# Side-chain changes in a minibinder against Crl

The target was the sigma factor-binding protein Crl from Vibrionaceae.

Target sequence: MSDKLPLSHGRLKTRFTALGPYFREGKSDTERYFFDSLSVCVDAKKDPDAREFWGWWFEMTPEGEGFTYRYGFGLYDKKGDWVAKSIPREAQAAVDKTLTNFYAKLSALLDDELGLSLSPSQALTEPELACSE

Starting binder sequence: MSSDALANLIWVVKHGIGKLLDDGVEEVDKEYPGASKKKLYRLYLKALKKANKAIVKEALKFMKKFKLSKKDRKKILKELKEFFNRQKKQLQ

Here is the predicted structure of the unmutated complex.
């Protein structure tokens, strides 16, 4: 458990859930906070249990008085697993927008409200994210 | 259905509400630049209610089509109600 953070795991979950439909409580614990975005539906004509989505996943790990993060793009398949794949050109703008919006909300929560840092993990393989002001 | 399949279904449904809400908020921001906090709250809440109604209706059709158990239907509806209340509180 990350005893050094100013909020308990339960309170952090509440705050992260409020950001929108990103926080995956069932894939998270006290050492790992996992988020994803089902940004662009591959085929909306399919039933909800068979739909797949282009999007991203985002993971942060408590470190010191904040978090480090990594993320990746891919396909959310019908089994509910992320598969690493290049985002099609026609979906790229929408996927990027959802990530930008999420990162802005998360950064504001952590930095402005909670006073917690958010830094790239050494495991990050994608470009470092930034807030636009 | 299996626990994993149920969790995935709930997530897909919650995502639908969130996406429609984000679209609605963006539309409000474009149409009402400079609106007061009180006016924005009412418009965002209207967008949330519209998004929730549309997606819950889709979820109900799915539950009926696939004859989900009473337990599974109850869990889905409880999760969606809790999600709605949390999103509404965040708008304040």
């Amino acid at each position: 458990m990350s005893d050094k953070l100013p909020l308990s795991h339960g309170r952090l979950k509440t705050r992260f859930t409020a950001l929108g439909p990103y926080f995956r409580e069932g894939k998270s614990d006290t050492e790992r906070y996992f988020f994803d975005s089902l940004s662009v539906c591959v085929d909306a004509k399919k039933d909800p249990d068979a739909r797949e989505f282009w999007g991203w996943w985002f993971e942060m790990t408590p470190e010191g008085e904040g978090f480090t993060y990594r993320y990746g793009f891919g396909l959310y398949d019908k089994k509910g697993d992320w598969v690493a794949k290049s985002i099609p050109r026609e979906a790229q703008a929408a996927v990027d927008k959802t990530l930008t919006n999420f990162y802005a909300k998360l950064s504001a929560l952590l930095d402005d409200e909670l006073g917690l840092s958010l830094s790239p993990s050494q495991a990050l393989t994608e470009p470092e994210l930034a807030c636009s002001e | 259905m299996s626990s994993d399949a149920l969790a995935n279904l709930i997530w897909v449904v919650k995502h639908g509400i969130g996406k429609l809400l984000d679209d609605g908020v963006e539309e409000v921001d474009k149409e009402y630049p400079g609106a007061s906090k009180k006016k924005l709250y009412r418009l965002y809440l209207k967008a949330l209610k519209k998004a929730n109604k549309a997606i819950v209706k889709e979820a109900l059709k799915f539950m009926k089509k696939f004859k989900l158990s009473k337990k599974d239907r109850k869990k889905i509806l409880k999760e969606l109600k809790e999600f709605f209340n949390r999103q509404k509180k965040q708008l304040q």

All structures and effects described here were predicted by computation and assessed at the binding interface, not measured.

## Round 1: W11→Q

The change W11→Q, in binder helix 1, was predicted to improve binding greatly over the starting design. Tryptophan had lain against target P21, Y22, F23, R24 and L38 and hydrogen-bonded to D36. Glutamine kept the contacts with R24, L38 and D36 and added a hydrogen bond to the P21 backbone. Elsewhere, binder Q87 reached target G20 and the T17 backbone. A flexible polar group probably suited this partly charged site better than a bulky ring. The variant became the running best.

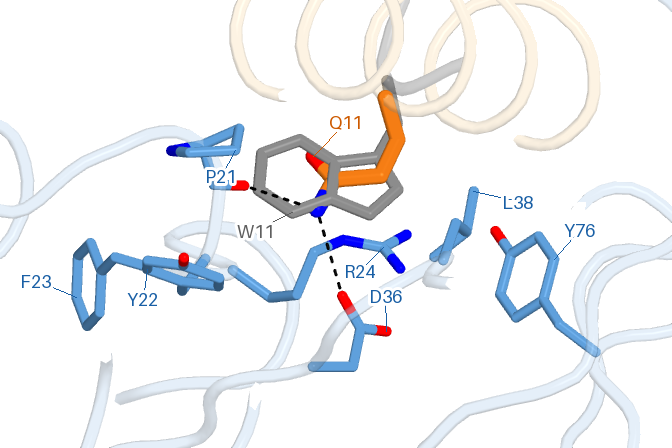
W11→Q beside target P21, R24, D36 and L38, with the old side chain in gray, the new one in orange and target residues in blue. In every panel, a dashed line is a polar contact in that particular model; only those that persist from model to model count as bonds in the text.

## Round 2: F62→L

With F62→L in helix 2, predicted binding was reduced relative to the running best. Phenylalanine had spanned target loop residues D47, P48 and D49, whereas leucine touched only P48. Binder F66 picked up D49, but the smaller side chain apparently could not replace the ring's broad face.

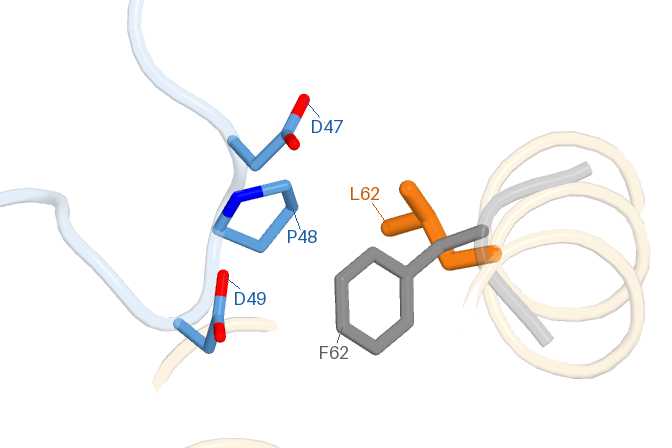
F62→L beside target D47, P48 and D49.

## Round 3: R86→V

In helix 3, R86→V was predicted to destabilize the complex severely. Arginine had rested on target T17, while valine met A18 and the binder shifted. Its N-terminus approached target P48 and D49, but binder N8, L9 and Q11 lost their contacts with target Y76, P48 and R24, respectively. Arginine's long reach may have helped hold the binder in position.

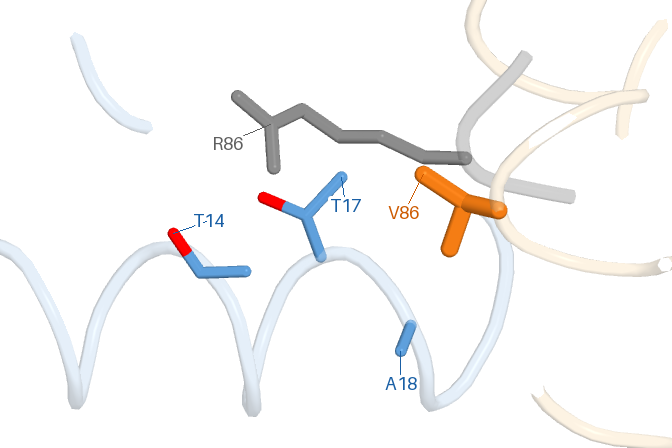
R86→V near target T14, T17 and A18.

## Round 4: F83→L

The variant carrying F83→L, also in helix 3, was predicted to bind far more weakly. The ring had covered target G20 and P21, and glycine and proline offer the kind of surface against which a flat aromatic can lie closely. Leucine may have fitted it poorly, but the variant could not be placed reliably on the target, so its contacts remained unknown.

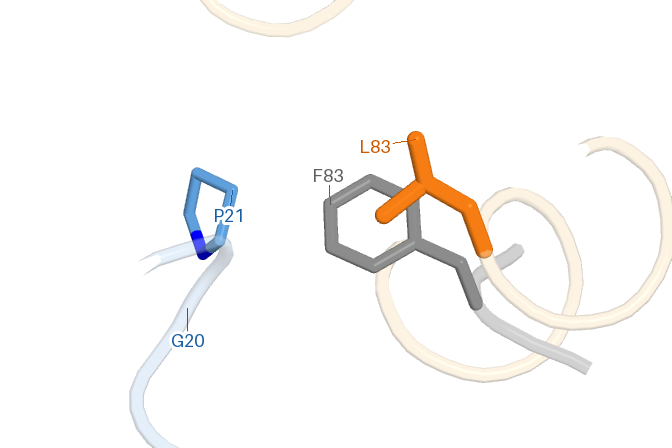
F83→L with target G20 and P21.

## Round 5: R86→T

R86→T in helix 3 was predicted to impair binding. Like valine, threonine exchanged target T17 for A18, and the binder moved, losing the same helix 1 contacts. The penalty was smaller than with valine, perhaps because a hydroxyl tolerates solvent better, though the contacts did not clearly explain the difference.

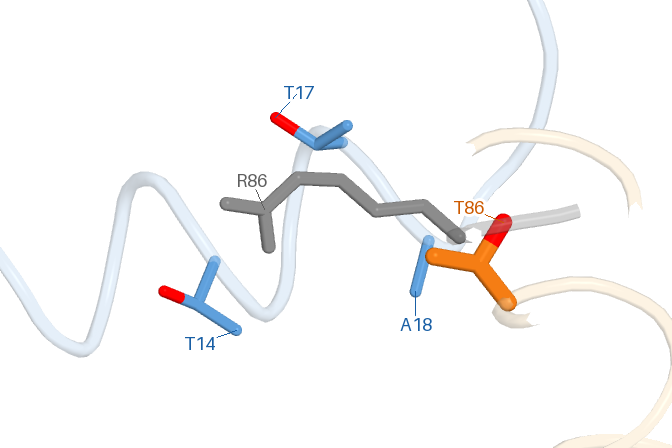
R86→T near target T14, T17 and A18.

## Round 6: Q90→I

Predicted binding was sharply reduced by Q90→I, near the end of helix 3. Both side chains touched target A18, yet with isoleucine the binder shifted much as it had after the changes at position 86, giving up helix 1 contacts with target Y76, P48 and R24. A stiff, branched hydrophobic residue may have sat less easily against the target helix than flexible glutamine.

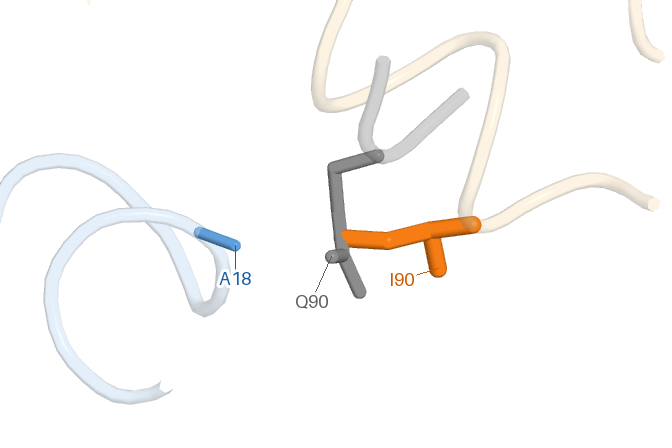
Q90→I beside target A18.

## Round 7: V12→Y

V12→Y in helix 1 was predicted to impair binding greatly. Valine had nestled against target P48 and F53, while tyrosine contacted F53 and L38. Binder D22 gained a salt bridge to target K105, but binder L9, E58 and F62 parted from target P48, R51 and D47, respectively. The large ring probably crowded the site and loosened the hold on that loop.

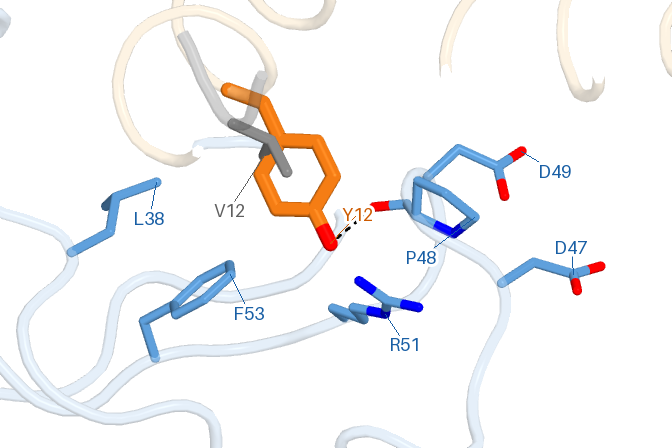
V12→Y among target L38, P48, R51 and F53.

## Round 8: R86→H

With R86→H in helix 3, the design was predicted to bind more weakly than the running best. Histidine also met target A18 instead of T17, with a shifted binder and the same helix 1 losses. Hydrophobic, polar and aromatic replacements had thus all fallen short, suggesting that arginine's length, and possibly its charge, mattered.

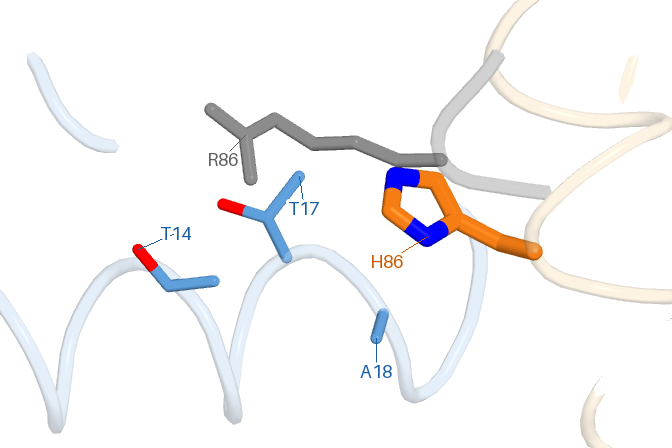
R86→H near target T14, T17 and A18.

## Round 9: E26→D

The helix 1 change E26→D was predicted to destabilize the complex strongly. Glutamate had formed a salt bridge with target K97, but aspartate found no lasting partner. The binder shifted, and its L9 and V12 came away from target P48. Aspartate carries the same charge on a chain one methylene shorter, so lost reach was the likely cause.

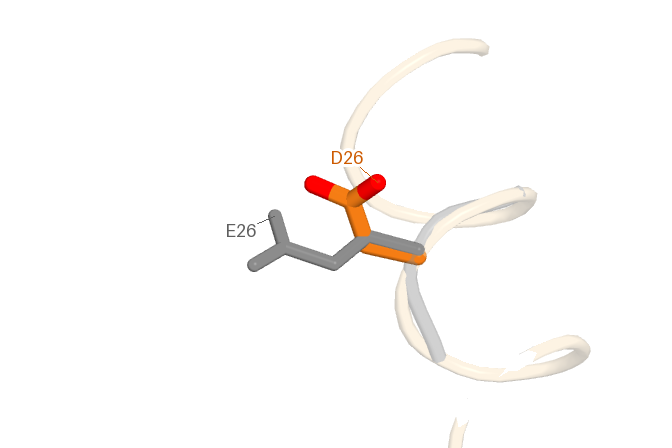
E26→D, with the old binder laid onto the new pose and no target residue near enough to draw.

## Round 10: Q11→Y

With Q11→Y in helix 1, predicted binding was greatly reduced. Tyrosine lay against target R24, L38 and Y76 and hydrogen-bonded to both the side chain and backbone of D36. However, glutamine's bond to the target P21 backbone disappeared, as did the contacts of binder V12 with target P48 and binder Q87 with target T17. As with tryptophan, a large aromatic seemed to compromise the wider fit despite ample local contact.

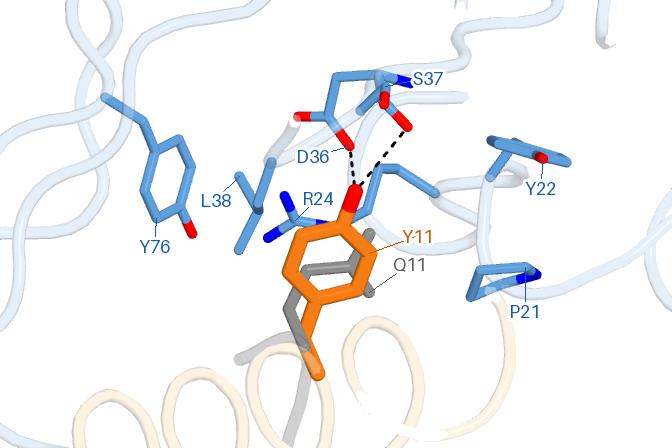
Q11→Y among target P21, R24, D36, L38 and Y76.

## Round 11: D22→S

D22→S in helix 1 was predicted to impair binding severely. In the running best, aspartate only grazed target Y22, and the serine variant had no dependable placement, so the contacts did not explain the size of the loss. The negative charge may have mattered through attraction to target K105, its salt-bridge partner in the starting design.

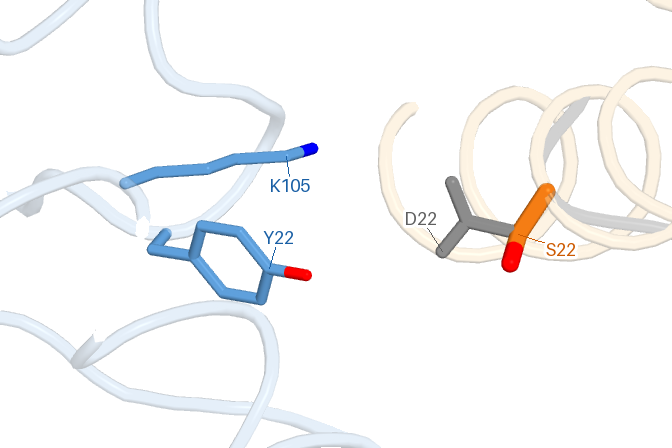
D22→S near target Y22 and K105, with the variant laid onto the earlier design's pose.

## Round 12: H15→F

The variant with H15→F in helix 1 was predicted to bind much more weakly. Histidine had fitted against target P21, Y22, S37 and L38 while hydrogen-bonding to the backbone of D36 and L38. Phenylalanine touched only target P21 and T98, and the salt bridge from binder E26 to target K97 broke. Lacking ring nitrogens, it could not bond to the target strand, which probably removed an anchor for the helix.

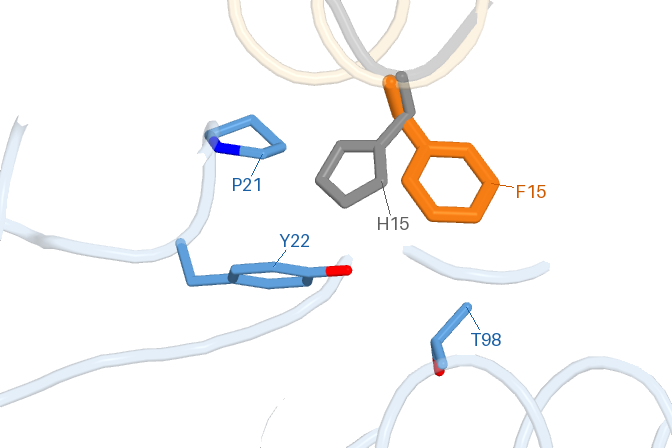
H15→F near target P21, Y22 and T98, with the old binder laid onto the new pose.

## Round 13: Q11→R

Q11→R in helix 1 was predicted to stabilize the complex. Arginine turned glutamine's hydrogen bond with target D36 into a salt bridge, stayed against L38, and bonded to Y76 in place of the P21 backbone. Binder D22 also paired with target K105. These gains apparently outweighed the nearby positive charge of target R24 and the departure of binder L9 and V12 from target P48. R11 was carried forward in the new running best.

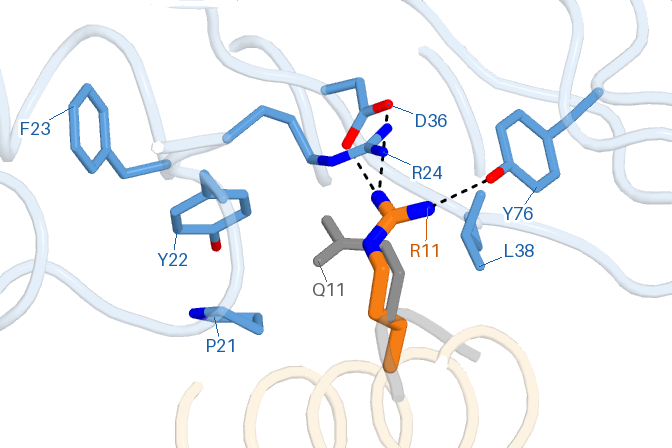
Q11→R among target P21, R24, D36, L38 and Y76.

## Round 14: F66→K

With F66→K in helix 2, the design was predicted to bind more tightly. Phenylalanine had leaned on target D47 and P48, whereas lysine formed a salt bridge with D49. Binder L9 returned to target P48, binder E58 paired with target R51, and binder N8 bonded to the backbone of target K78. A positive charge plausibly complemented this acidic loop better than another ring beside binder F62. This variant became the running best.

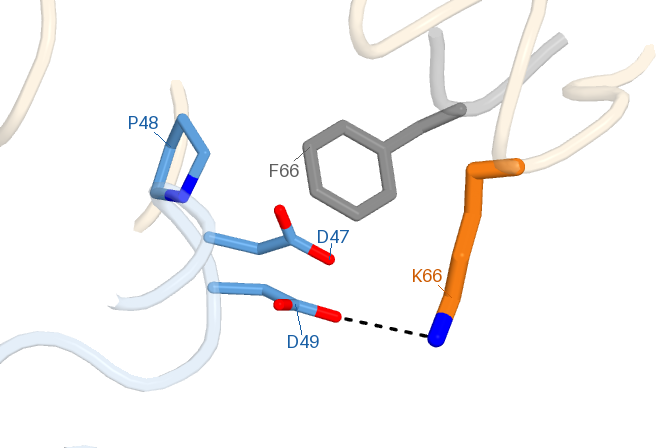
F66→K beside target D47, P48 and D49.

## Round 15: R11→N

After R11→N in helix 1, predicted binding was essentially unchanged. In the running best, arginine had a salt bridge to target D36 and a hydrogen bond to the G80 backbone. Asparagine hydrogen-bonded to D36 and Y76 instead and still touched L38. Relief from repulsion by target R24 may have offset the lost salt bridge. The running best kept R11.

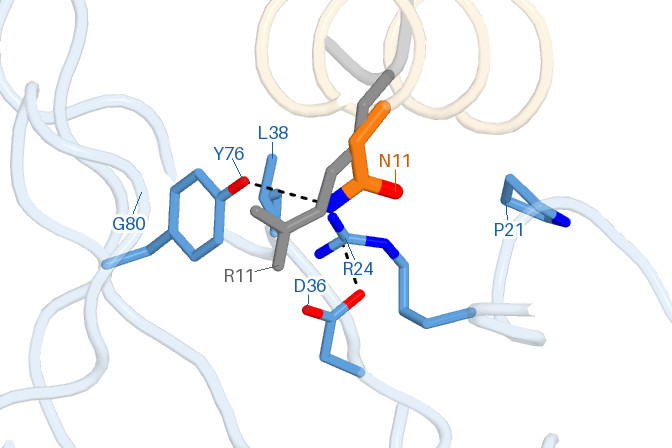
R11→N among target R24, D36, L38, Y76 and G80.

## Round 16: L9→F

L9→F in helix 1 was predicted to leave binding about the same. Both side chains rested on target P48, suggesting that either hydrophobic group could cover the proline. New contacts from binder V12 to target L38 and binder Q87 to the target A18 backbone brought no clear benefit, and L9 stayed.

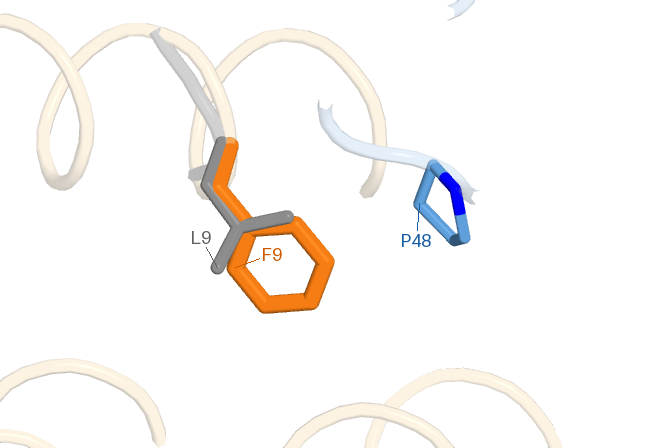
L9→F beside target P48.

## The final design: W11→R + F66→K

The overall best was the round 14 design, carrying W11→R + F66→K relative to the start. It was predicted to bind far more tightly than the starting design, with a confidently modelled interface.

Final binder sequence: MSSDALANLIRVVKHGIGKLLDDGVEEVDKEYPGASKKKLYRLYLKALKKANKAIVKEALKFMKKKKLSKKDRKKILKELKEFFNRQKKQLQ

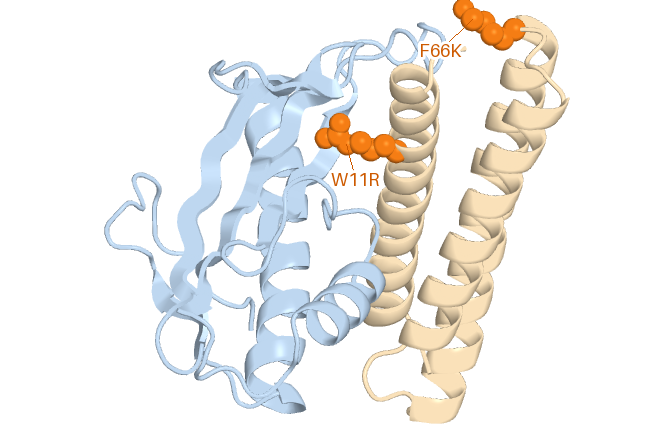
The whole final complex, with the target in pale blue, the binder in pale orange and the side chains from W11→R + F66→K as orange spheres.

## What Crl wants from a binder

On binder helix 1, the predictions favored hydrogen-bonding side chains facing the target strand around D36 and L38. Position 15 favored histidine, which could bond to the backbone. Position 11 favored a polar, non-aromatic residue: arginine did better than glutamine, and asparagine about matched arginine. Compact valine suited position 12 against target F53, while position 9 accepted leucine or phenylalanine. Binder D22 and E26 supplied negative charges for target K105 and K97, with glutamate's length apparently needed at 26.

On helix 2, the predictions favored an aromatic ring at 62 over target P48, surrounded by complementary charges: binder E58, K65 and K66 opposite target R51, D47 and D49. Positions 58 and 65 were never varied, so their roles rested on modelled contacts alone. On helix 3, the favored residues were F83 over target G20 and P21, and the long, polar R86 and Q90 against target T17 and A18.

The predictions argued against large aromatics at binder positions 11 and 12, phenylalanine at 15, removing the charge at 22, shortening 26 or 86, replacing the rings at 62 or 83 with leucine, and isoleucine at 90. Several of these changes disturbed contacts far from their own site, so a side chain's local fit was only a partial guide to predicted binding.